# Side-chain chemistry at a minibinder interface with an Ekhidna SiaC family protein

## The starting interface

The starting design is a 77-residue minibinder that rests mainly through helices 1 and 3 on a helical face of its target, a SiaC family regulatory phosphoprotein domain-containing protein from Ekhidna. All structures and binding changes described here are computed predictions, not measurements.

Target sequence, possibly one domain of the protein: MKESYIREATRTTPYACVNFQAGKIELQGRSSPENTMEFYEPFIRAITMIGKLNKEKIEADFKLMYFNTSSARCIYLIVKQLKRLEDSGKNVVINWYAEEDDEDMLETGMDFQDIVDINFNIIMTKSTDEYV

Starting binder sequence: EEEEEEEEEEEEVILLMLKLDDETMEFIKYIFKKATNSGGTFPNSDGNSSHFTFKQFLEMLEFVESVLASILRALRQ

The two are predicted to dock like this:
Amino acid sequence: MKESYIREATRTTPYACVNFQAGKIELQGRSSPENTMEFYEPFIRAITMIGKLNKEKIEADFKLMYFNTSSARCIYLIVKQLKRLEDSGKNVVINWYAEEDDEDMLETGMDFQDIVDINFNIIMTKSTDEYV
Amino acid sequence: EEEEEEEEEEEEVILLMLKLDDETMEFIKYIFKKATNSGGTFPNSDGNSSHFTFKQFLEMLEFVESVLASILRALRQ
Repeated sequence: MKESYIREATRTTPYACVNFQAGKIELQGRSSPENTMEFYEPFIRAITMIGKLNKEKIEADFKLMYFNTSSARCIYLIVKQLKRLEDSGKNVVINWYAEEDDEDMLETGMDFQDIVDINFNIIMTKSTDEYV
Repeated sequence: EEEEEEEEEEEEVILLMLKLDDETMEFIKYIFKKATNSGGTFPNSDGNSSHFTFKQFLEMLEFVESVLASILRALRQ
């Protein structure tokens, strides 16, 4: 059994990680893949695999700077899969990170939070790169 | 058993959602906007609801997911 599923970030795809031992999921960066299904299908399969393990707690961190519409569909599917894991009895927490001045990403996180009934935290971060 | 069959069915819906091409998604978006804006009884209700918000997009995906699940159940019969 693998310890983790990992895809390193590229200019068009985010860093994607599913840590099976820790029960941690991370998606970080920019998402505008040329082939959205090729990128997201194995990531979503890895998330589904966590549900088959005897891991009680799952924490998913979304640290997205940008994503296109096709990625948004995949992110929806990920959030819904996490909800299914919670419905099956797992302790699931979703953390949606957005810079405090990124109104679009903050609103997007709130829209996900509103549409799905899960422990979904909006975490505002400071825009430290604003002047650098 | 039954829980494993349900999870397998849900995985199949996810894969189908991933495979929807852009043309199909635009058609679904059109149908969804028409269904939610009209309410079935308001032919001129296209006023201020012409914008398609991100929240409406998510609601559309939820609708598509439910429809695909229903289709898969019907095909298994």

On binder helix 1, Met17, Leu18 and Lys19 cover target Met37, Glu41, Ile44 and Leu77, while Glu10 pairs with target Arg84. The following loop offers the backbone of Leu20 to target Arg73. On binder helix 3, Phe54 lies among target Phe67, Ala72, Thr108, Asp111 and Phe112. Binder Phe57, Leu58 and Leu61 extend this nonpolar strip, and Lys55 and Glu65 flank it with salt bridges. Each round is compared with the reference, the best design up to that point.

## The middle of helix 1 and the nonpolar face of helix 3

Round 1 makes Ile14Thr in helix 1, and the variant is predicted to perform better against the target than the starting design. Isoleucine only grazes target Ile44, Leu77, Gln81 and Arg84. Threonine rests against Leu77 and hydrogen bonds to Arg84, although binder Leu15 loosens from target Glu41. A methyl paired with a hydroxyl plausibly suits this boundary between nonpolar and charged surface. The variant becomes the reference.

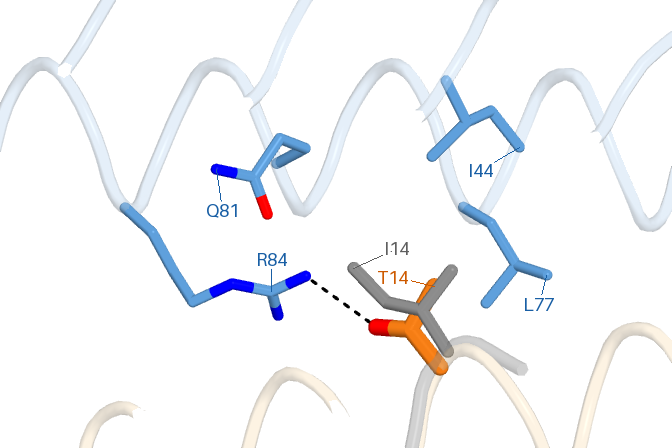
Ile14Thr, with the old side chain in gray, the new one in orange, and target Ile44, Leu77, Gln81 and Arg84 in blue. The close-ups each come from a single predicted structure, whose polar contacts are dashed; the discussion ignores those that don't recur across predictions.

With Phe54Arg in round 2, predicted binding weakens sharply. The helix 3 phenylalanine occupies a largely nonpolar site bounded by target Phe67 and Phe112. The variant cannot be placed reliably, so its contacts are unknown, but burying a positive charge there is probably costly. Phe54 stays.

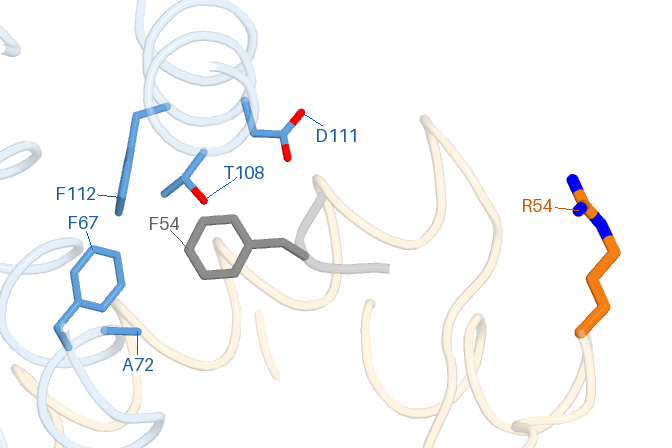
Phe54Arg, overlaid on the reference pose, with target Phe67, Ala72, Thr108, Asp111 and Phe112.

In round 3, modelling indicates that Glu11Arg+Leu20Asp+Leu61Met greatly weakens the interface. Binder Arg11 finds no lasting partner, loop residue 20 trades its backbone hydrogen bond to target Arg73 for a salt bridge, and Met61 meets target Arg73 and Tyr76 as leucine does. Binder Phe54 and Phe57 lose target Ala72 and Thr69, respectively. Helix 3 may therefore sit less well, but no single substitution can be blamed, and all are dropped.

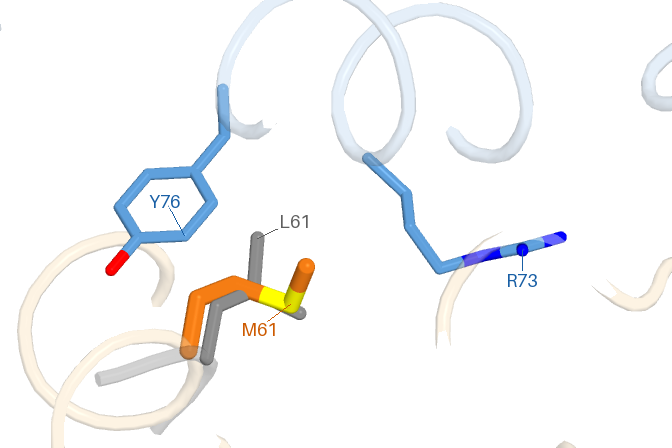
Leu61Met beside target Arg73 and Tyr76.

The Phe54Met variant of round 4 is predicted to perform on par with the reference. Methionine keeps target Ala72, Thr108 and Asp111 but loses the rings of Phe67 and Phe112. Meanwhile, binder Phe57 and Glu65 gain packing against target Arg73 and Tyr76, respectively. Set beside the arginine result, this suggests that a large nonpolar side chain matters more here than aromaticity. The reference is unchanged.

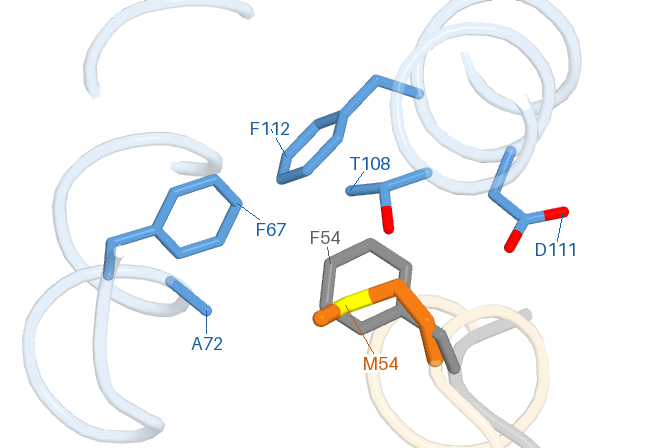
Phe54Met among target Phe67, Ala72, Thr108, Asp111 and Phe112.

## The end of helix 1 and the charged flank of helix 3

With Thr14Glu+Leu18Tyr+Glu62Leu in round 5, computed binding falls steeply. Binder Glu14 forms a salt bridge with target Arg84, and Leu62 keeps the packing partners of glutamate. Binder Tyr18 reaches target Met37 and Cys74 but gives up Glu41 and a backbone hydrogen bond to Arg73. Binder Lys19, Phe54 and Glu65 also lose target Met37, Ala72 and Arg84, respectively. The bulky ring may displace helix 1, or Glu14 may draw Arg84 away from Glu65. The set is discarded.

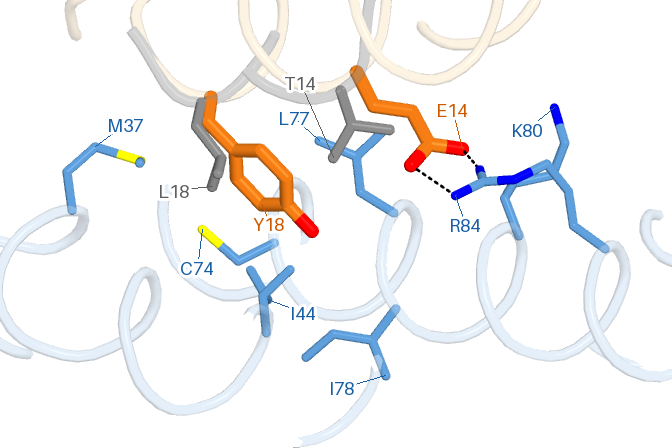
Leu18Tyr+Thr14Glu with target Met37, Ile44, Cys74, Leu77 and Arg84.

In round 6, the model suggests that Lys55Arg leaves the interface about as strong as before. Both side chains lie against target Asp111 and pair with Asp114, so either long cation appears to serve this acidic patch. Lys55 is retained.

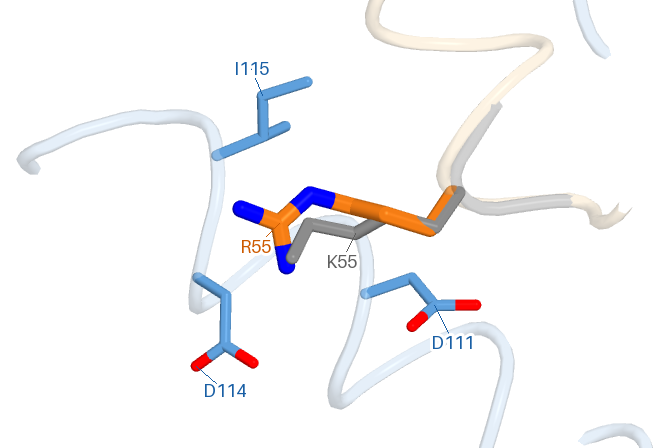
Lys55Arg near target Asp111, Asp114 and Ile115.

Round 7 combines Glu11Asn+Leu18Phe+Pro43Asp, and the variant is predicted to perform far worse than the reference. Binder Asn11 only brushes target Thr48, and loop position 43 has no stable contact before or after. Phe18 adds target Met37, Tyr40 and Cys74 while losing Glu41 and the backbone bond to Arg73, much as tyrosine does. This hints that a ring fits poorly despite touching more surface, although neither aromatic is tested alone. Nothing is carried forward.

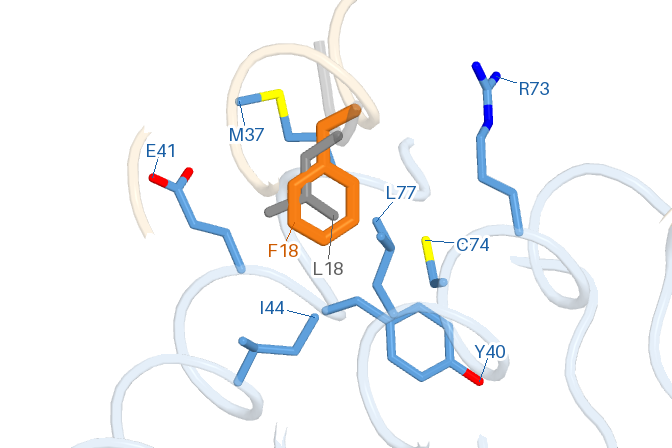
Leu18Phe with target Met37, Tyr40, Glu41, Ile44, Arg73, Cys74 and Leu77.

With Glu62Leu alone in round 8, predicted binding holds steady. Either residue lies against target Tyr76 and Ile115, and the extra hydrophobicity brings no evident benefit, so the reference stands. The loss in round 5 thus more likely arises from its helix 1 substitutions.

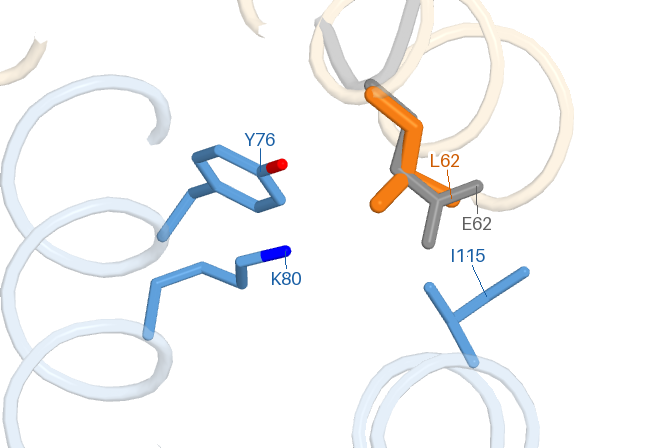
Glu62Leu beside target Tyr76, Lys80 and Ile115.

In round 9, modelling indicates that Met17Tyr severely weakens the interface. Methionine rests on target Leu77 while its backbone hydrogen bonds to Arg73. The variant has no dependable pose, so it is only an inference that a rigid ring cannot fit where the flexible chain does. Met17 stays.

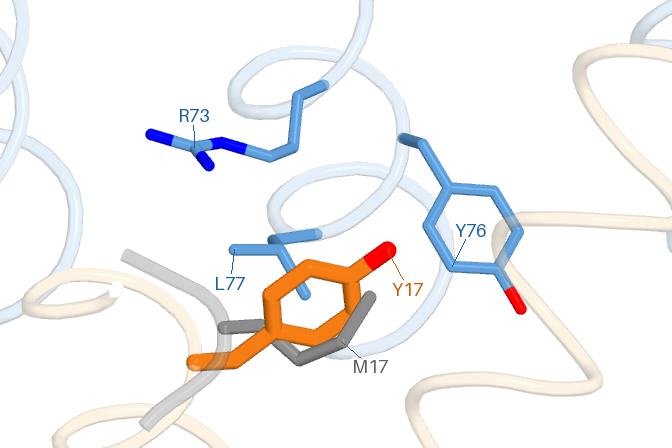
Met17Tyr with target Arg73, Tyr76 and Leu77.

The Leu15Gly+Leu18Phe variant of round 10 is expected to perform far worse than the reference and is set aside. In the reference, binder Leu15 only skims the target, while Leu18 sits against target Glu41, Ile44 and Leu77. The variant's placement is too uncertain to assign contacts. Glycine may destabilize helix 1, compounding any misfit of the ring.

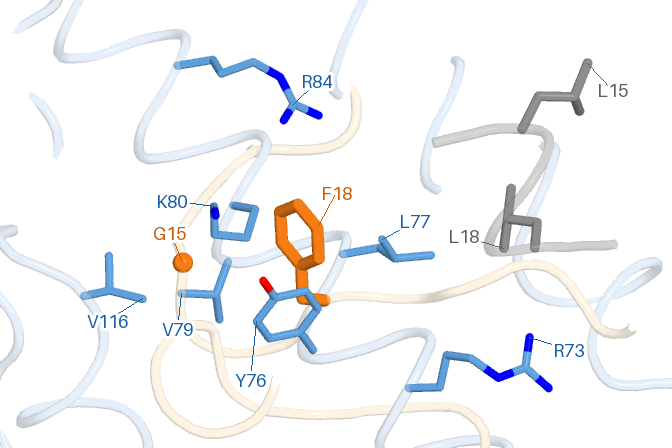
Leu15Gly+Leu18Phe, overlaid on the reference pose, with target Arg73, Tyr76, Leu77, Lys80 and Arg84.

## The polar rim

With Glu11Asp+Asp21Pro+Asn48Lys in round 11, predicted binding improves. Binder Asp11 lightly touches target Thr48 and Gln81, Pro21 edges up to target Arg73, and loop residue 48 still has no steady partner. The clearest change is indirect: binder Asp22, on helix 2, gains a salt bridge to Arg73. Proline may stiffen the preceding loop and orient this aspartate, but its contribution is not isolated. All three substitutions enter the reference.

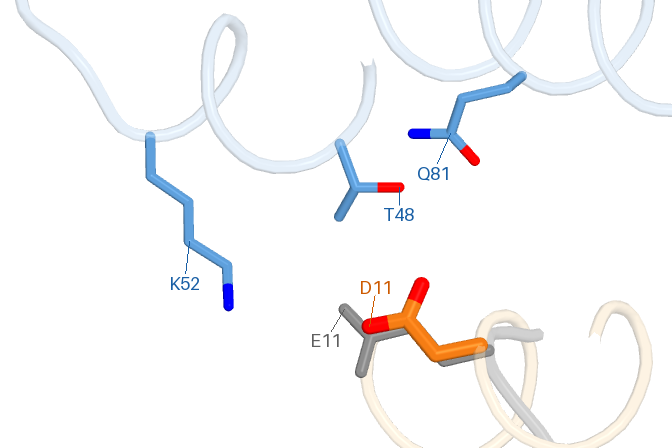
Glu11Asp near target Thr48, Lys52 and Gln81.

In round 12, the model suggests that Glu10Lys+Glu62Gln strengthens the interface. Lys10 still lies along target Arg84 but cannot form a salt bridge with it. Binder Glu7, a turn earlier, takes over that pairing and adds a backbone hydrogen bond. Gln62 keeps target Ile115 and releases Tyr76. A lysine may ease repulsion within the very acidic helix 1, although either substitution could account for the gain. Both are carried forward.

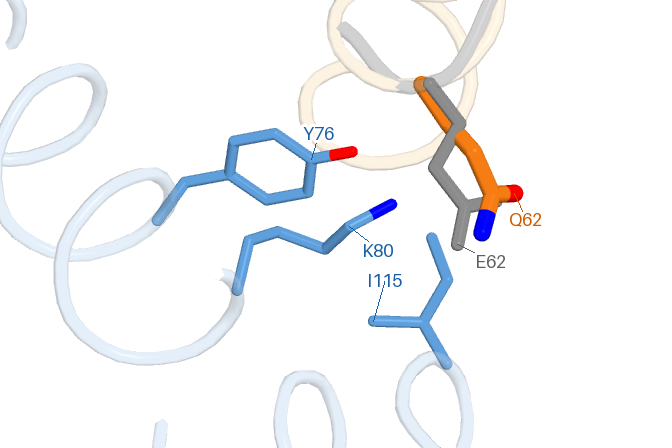
Glu62Gln beside target Tyr76, Lys80 and Ile115.

## Around target Arg73 and Ile115

Round 13 makes Met17Val, and the variant is predicted to perform far worse than the reference. Valine preserves the backbone bond to target Arg73 and the contact with Leu77, and even adds packing against Arg73, so the contacts do not explain the loss. Its short, β-branched side chain favors helices less than methionine does and may fill the space differently. Met17 is kept.

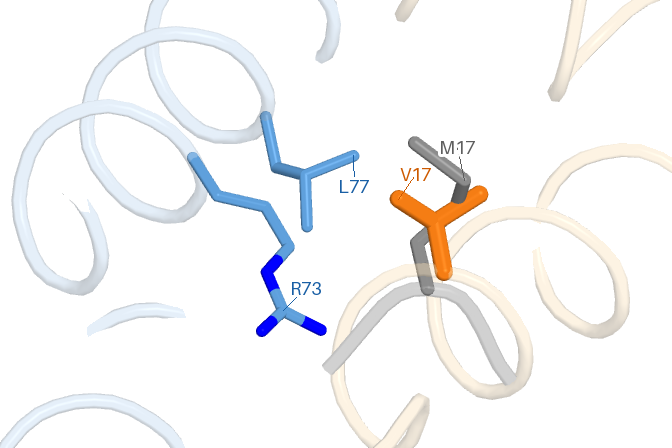
Met17Val with target Arg73 and Leu77.

With Met17Val+Lys19Gly in round 14, computed binding again drops sharply. Valine makes the same contacts as before, while glycine removes the side chain that rests on target Met37. Because valine alone is already so costly, the effect of glycine cannot be judged. Neither is adopted.

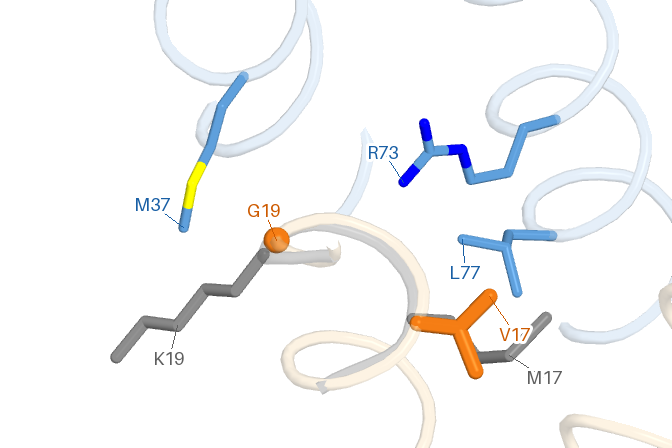
Met17Val+Lys19Gly with target Met37, Arg73 and Leu77.

In round 15, modelling indicates that Lys55Arg+Glu59Pro weakens the interface. Arg55 shifts its charge pairing from target Asp114 to Glu107 and Asp111, and Pro59 makes no lasting contact. Binder Met17 and Asp22 pick up target Tyr76 and Ser70, but along helix 3, Phe54, Leu58 and Gln62 lose target Phe67, Phe112 and Ile115, respectively. Since Lys55Arg alone is neutral in an earlier reference, distortion of the helix by proline is the likelier cause. The pair is dropped.

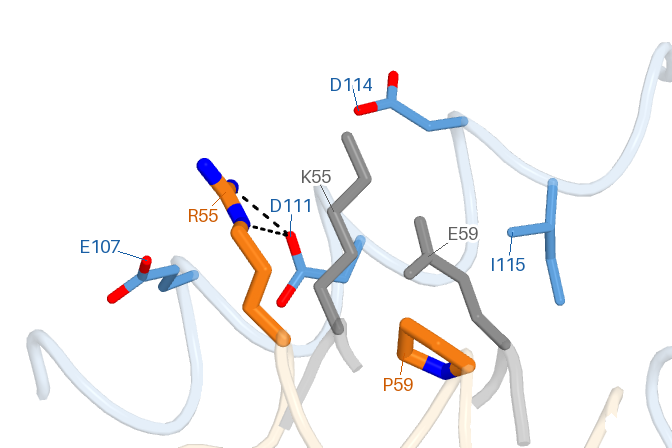
Lys55Arg+Glu59Pro near target Glu107, Asp111, Asp114 and Ile115.

The Asp22Asn variant of round 16 is predicted to match the reference. A hydrogen bond replaces the salt bridge to target Arg73, which suggests that a neutral polar partner suffices here. Asp22 remains.

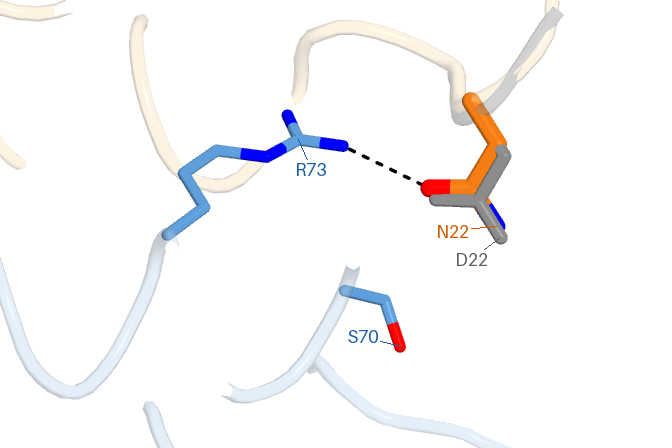
Asp22Asn beside target Ser70 and Arg73.

With Met17Val+Glu59Arg in round 17, predicted binding weakens. Valine again contacts target Arg73 and Leu77. Arg59 settles against target Ile115, which glutamate only grazes, and binder Lys55 joins it there. The loss is milder than with valine alone, so arginine may partly compensate near this acidic stretch of the target, but the pair is not kept.

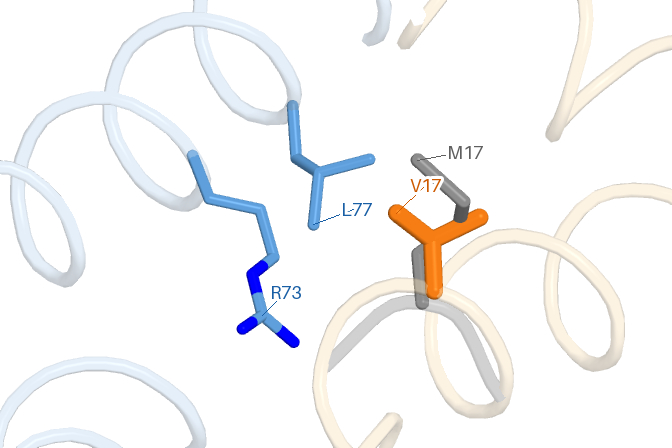
Met17Val next to target Arg73 and Leu77.

## The whole interface

The best design is that of round 12, which carries Glu10Lys+Glu11Asp+Ile14Thr+Asp21Pro+Asn48Lys+Glu62Gln. It is predicted to bind far better than the starting design, and its interface is modelled with confidence. In this complex, binder Glu7 and Asp11 form the salt bridges to target Arg84, while Thr14 keeps target Leu77 but no longer shows its hydrogen bond.

Final binder sequence: EEEEEEEEEKDEVTLLMLKLPDETMEFIKYIFKKATNSGGTFPNSDGKSSHFTFKQFLEMLQFVESVLASILRALRQ

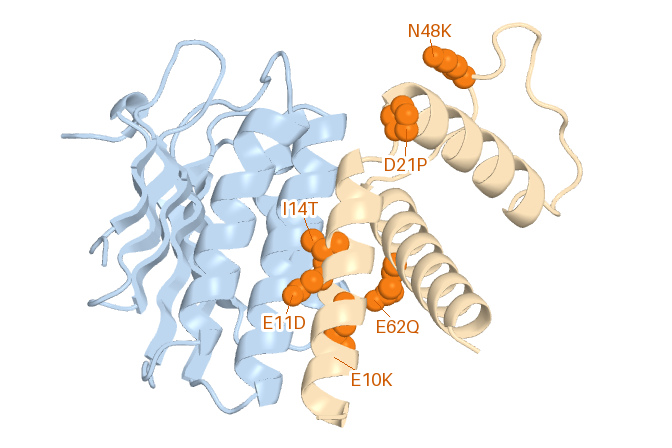
The final complex, with the target in pale blue, the binder in pale orange, and side chains that differ from the start as orange spheres.

The predictions favor a binder that preserves two nonpolar patches. On helix 1, flexible Met17 and aliphatic Leu18 cover the surface around target Leu77, assisted by a small threonine at position 14. On helix 3, position 54 takes phenylalanine or methionine, and Phe57, Leu58 and Leu61 continue the packing, although their individual preferences are untested.

Around these patches, the predictions favor polar partners for the target's charges: aspartate or asparagine at binder position 22 for Arg73, lysine or arginine at 55 for Asp114, and acidic residues within reach of Lys80 and Arg84. Binder position 62 appears tolerant. The predictions disfavor arginine at binder position 54 and valine or tyrosine at 17. On the weaker evidence of combined substitutions, they also disfavor aromatic rings at 18 and helix-breaking residues within the contacting helices.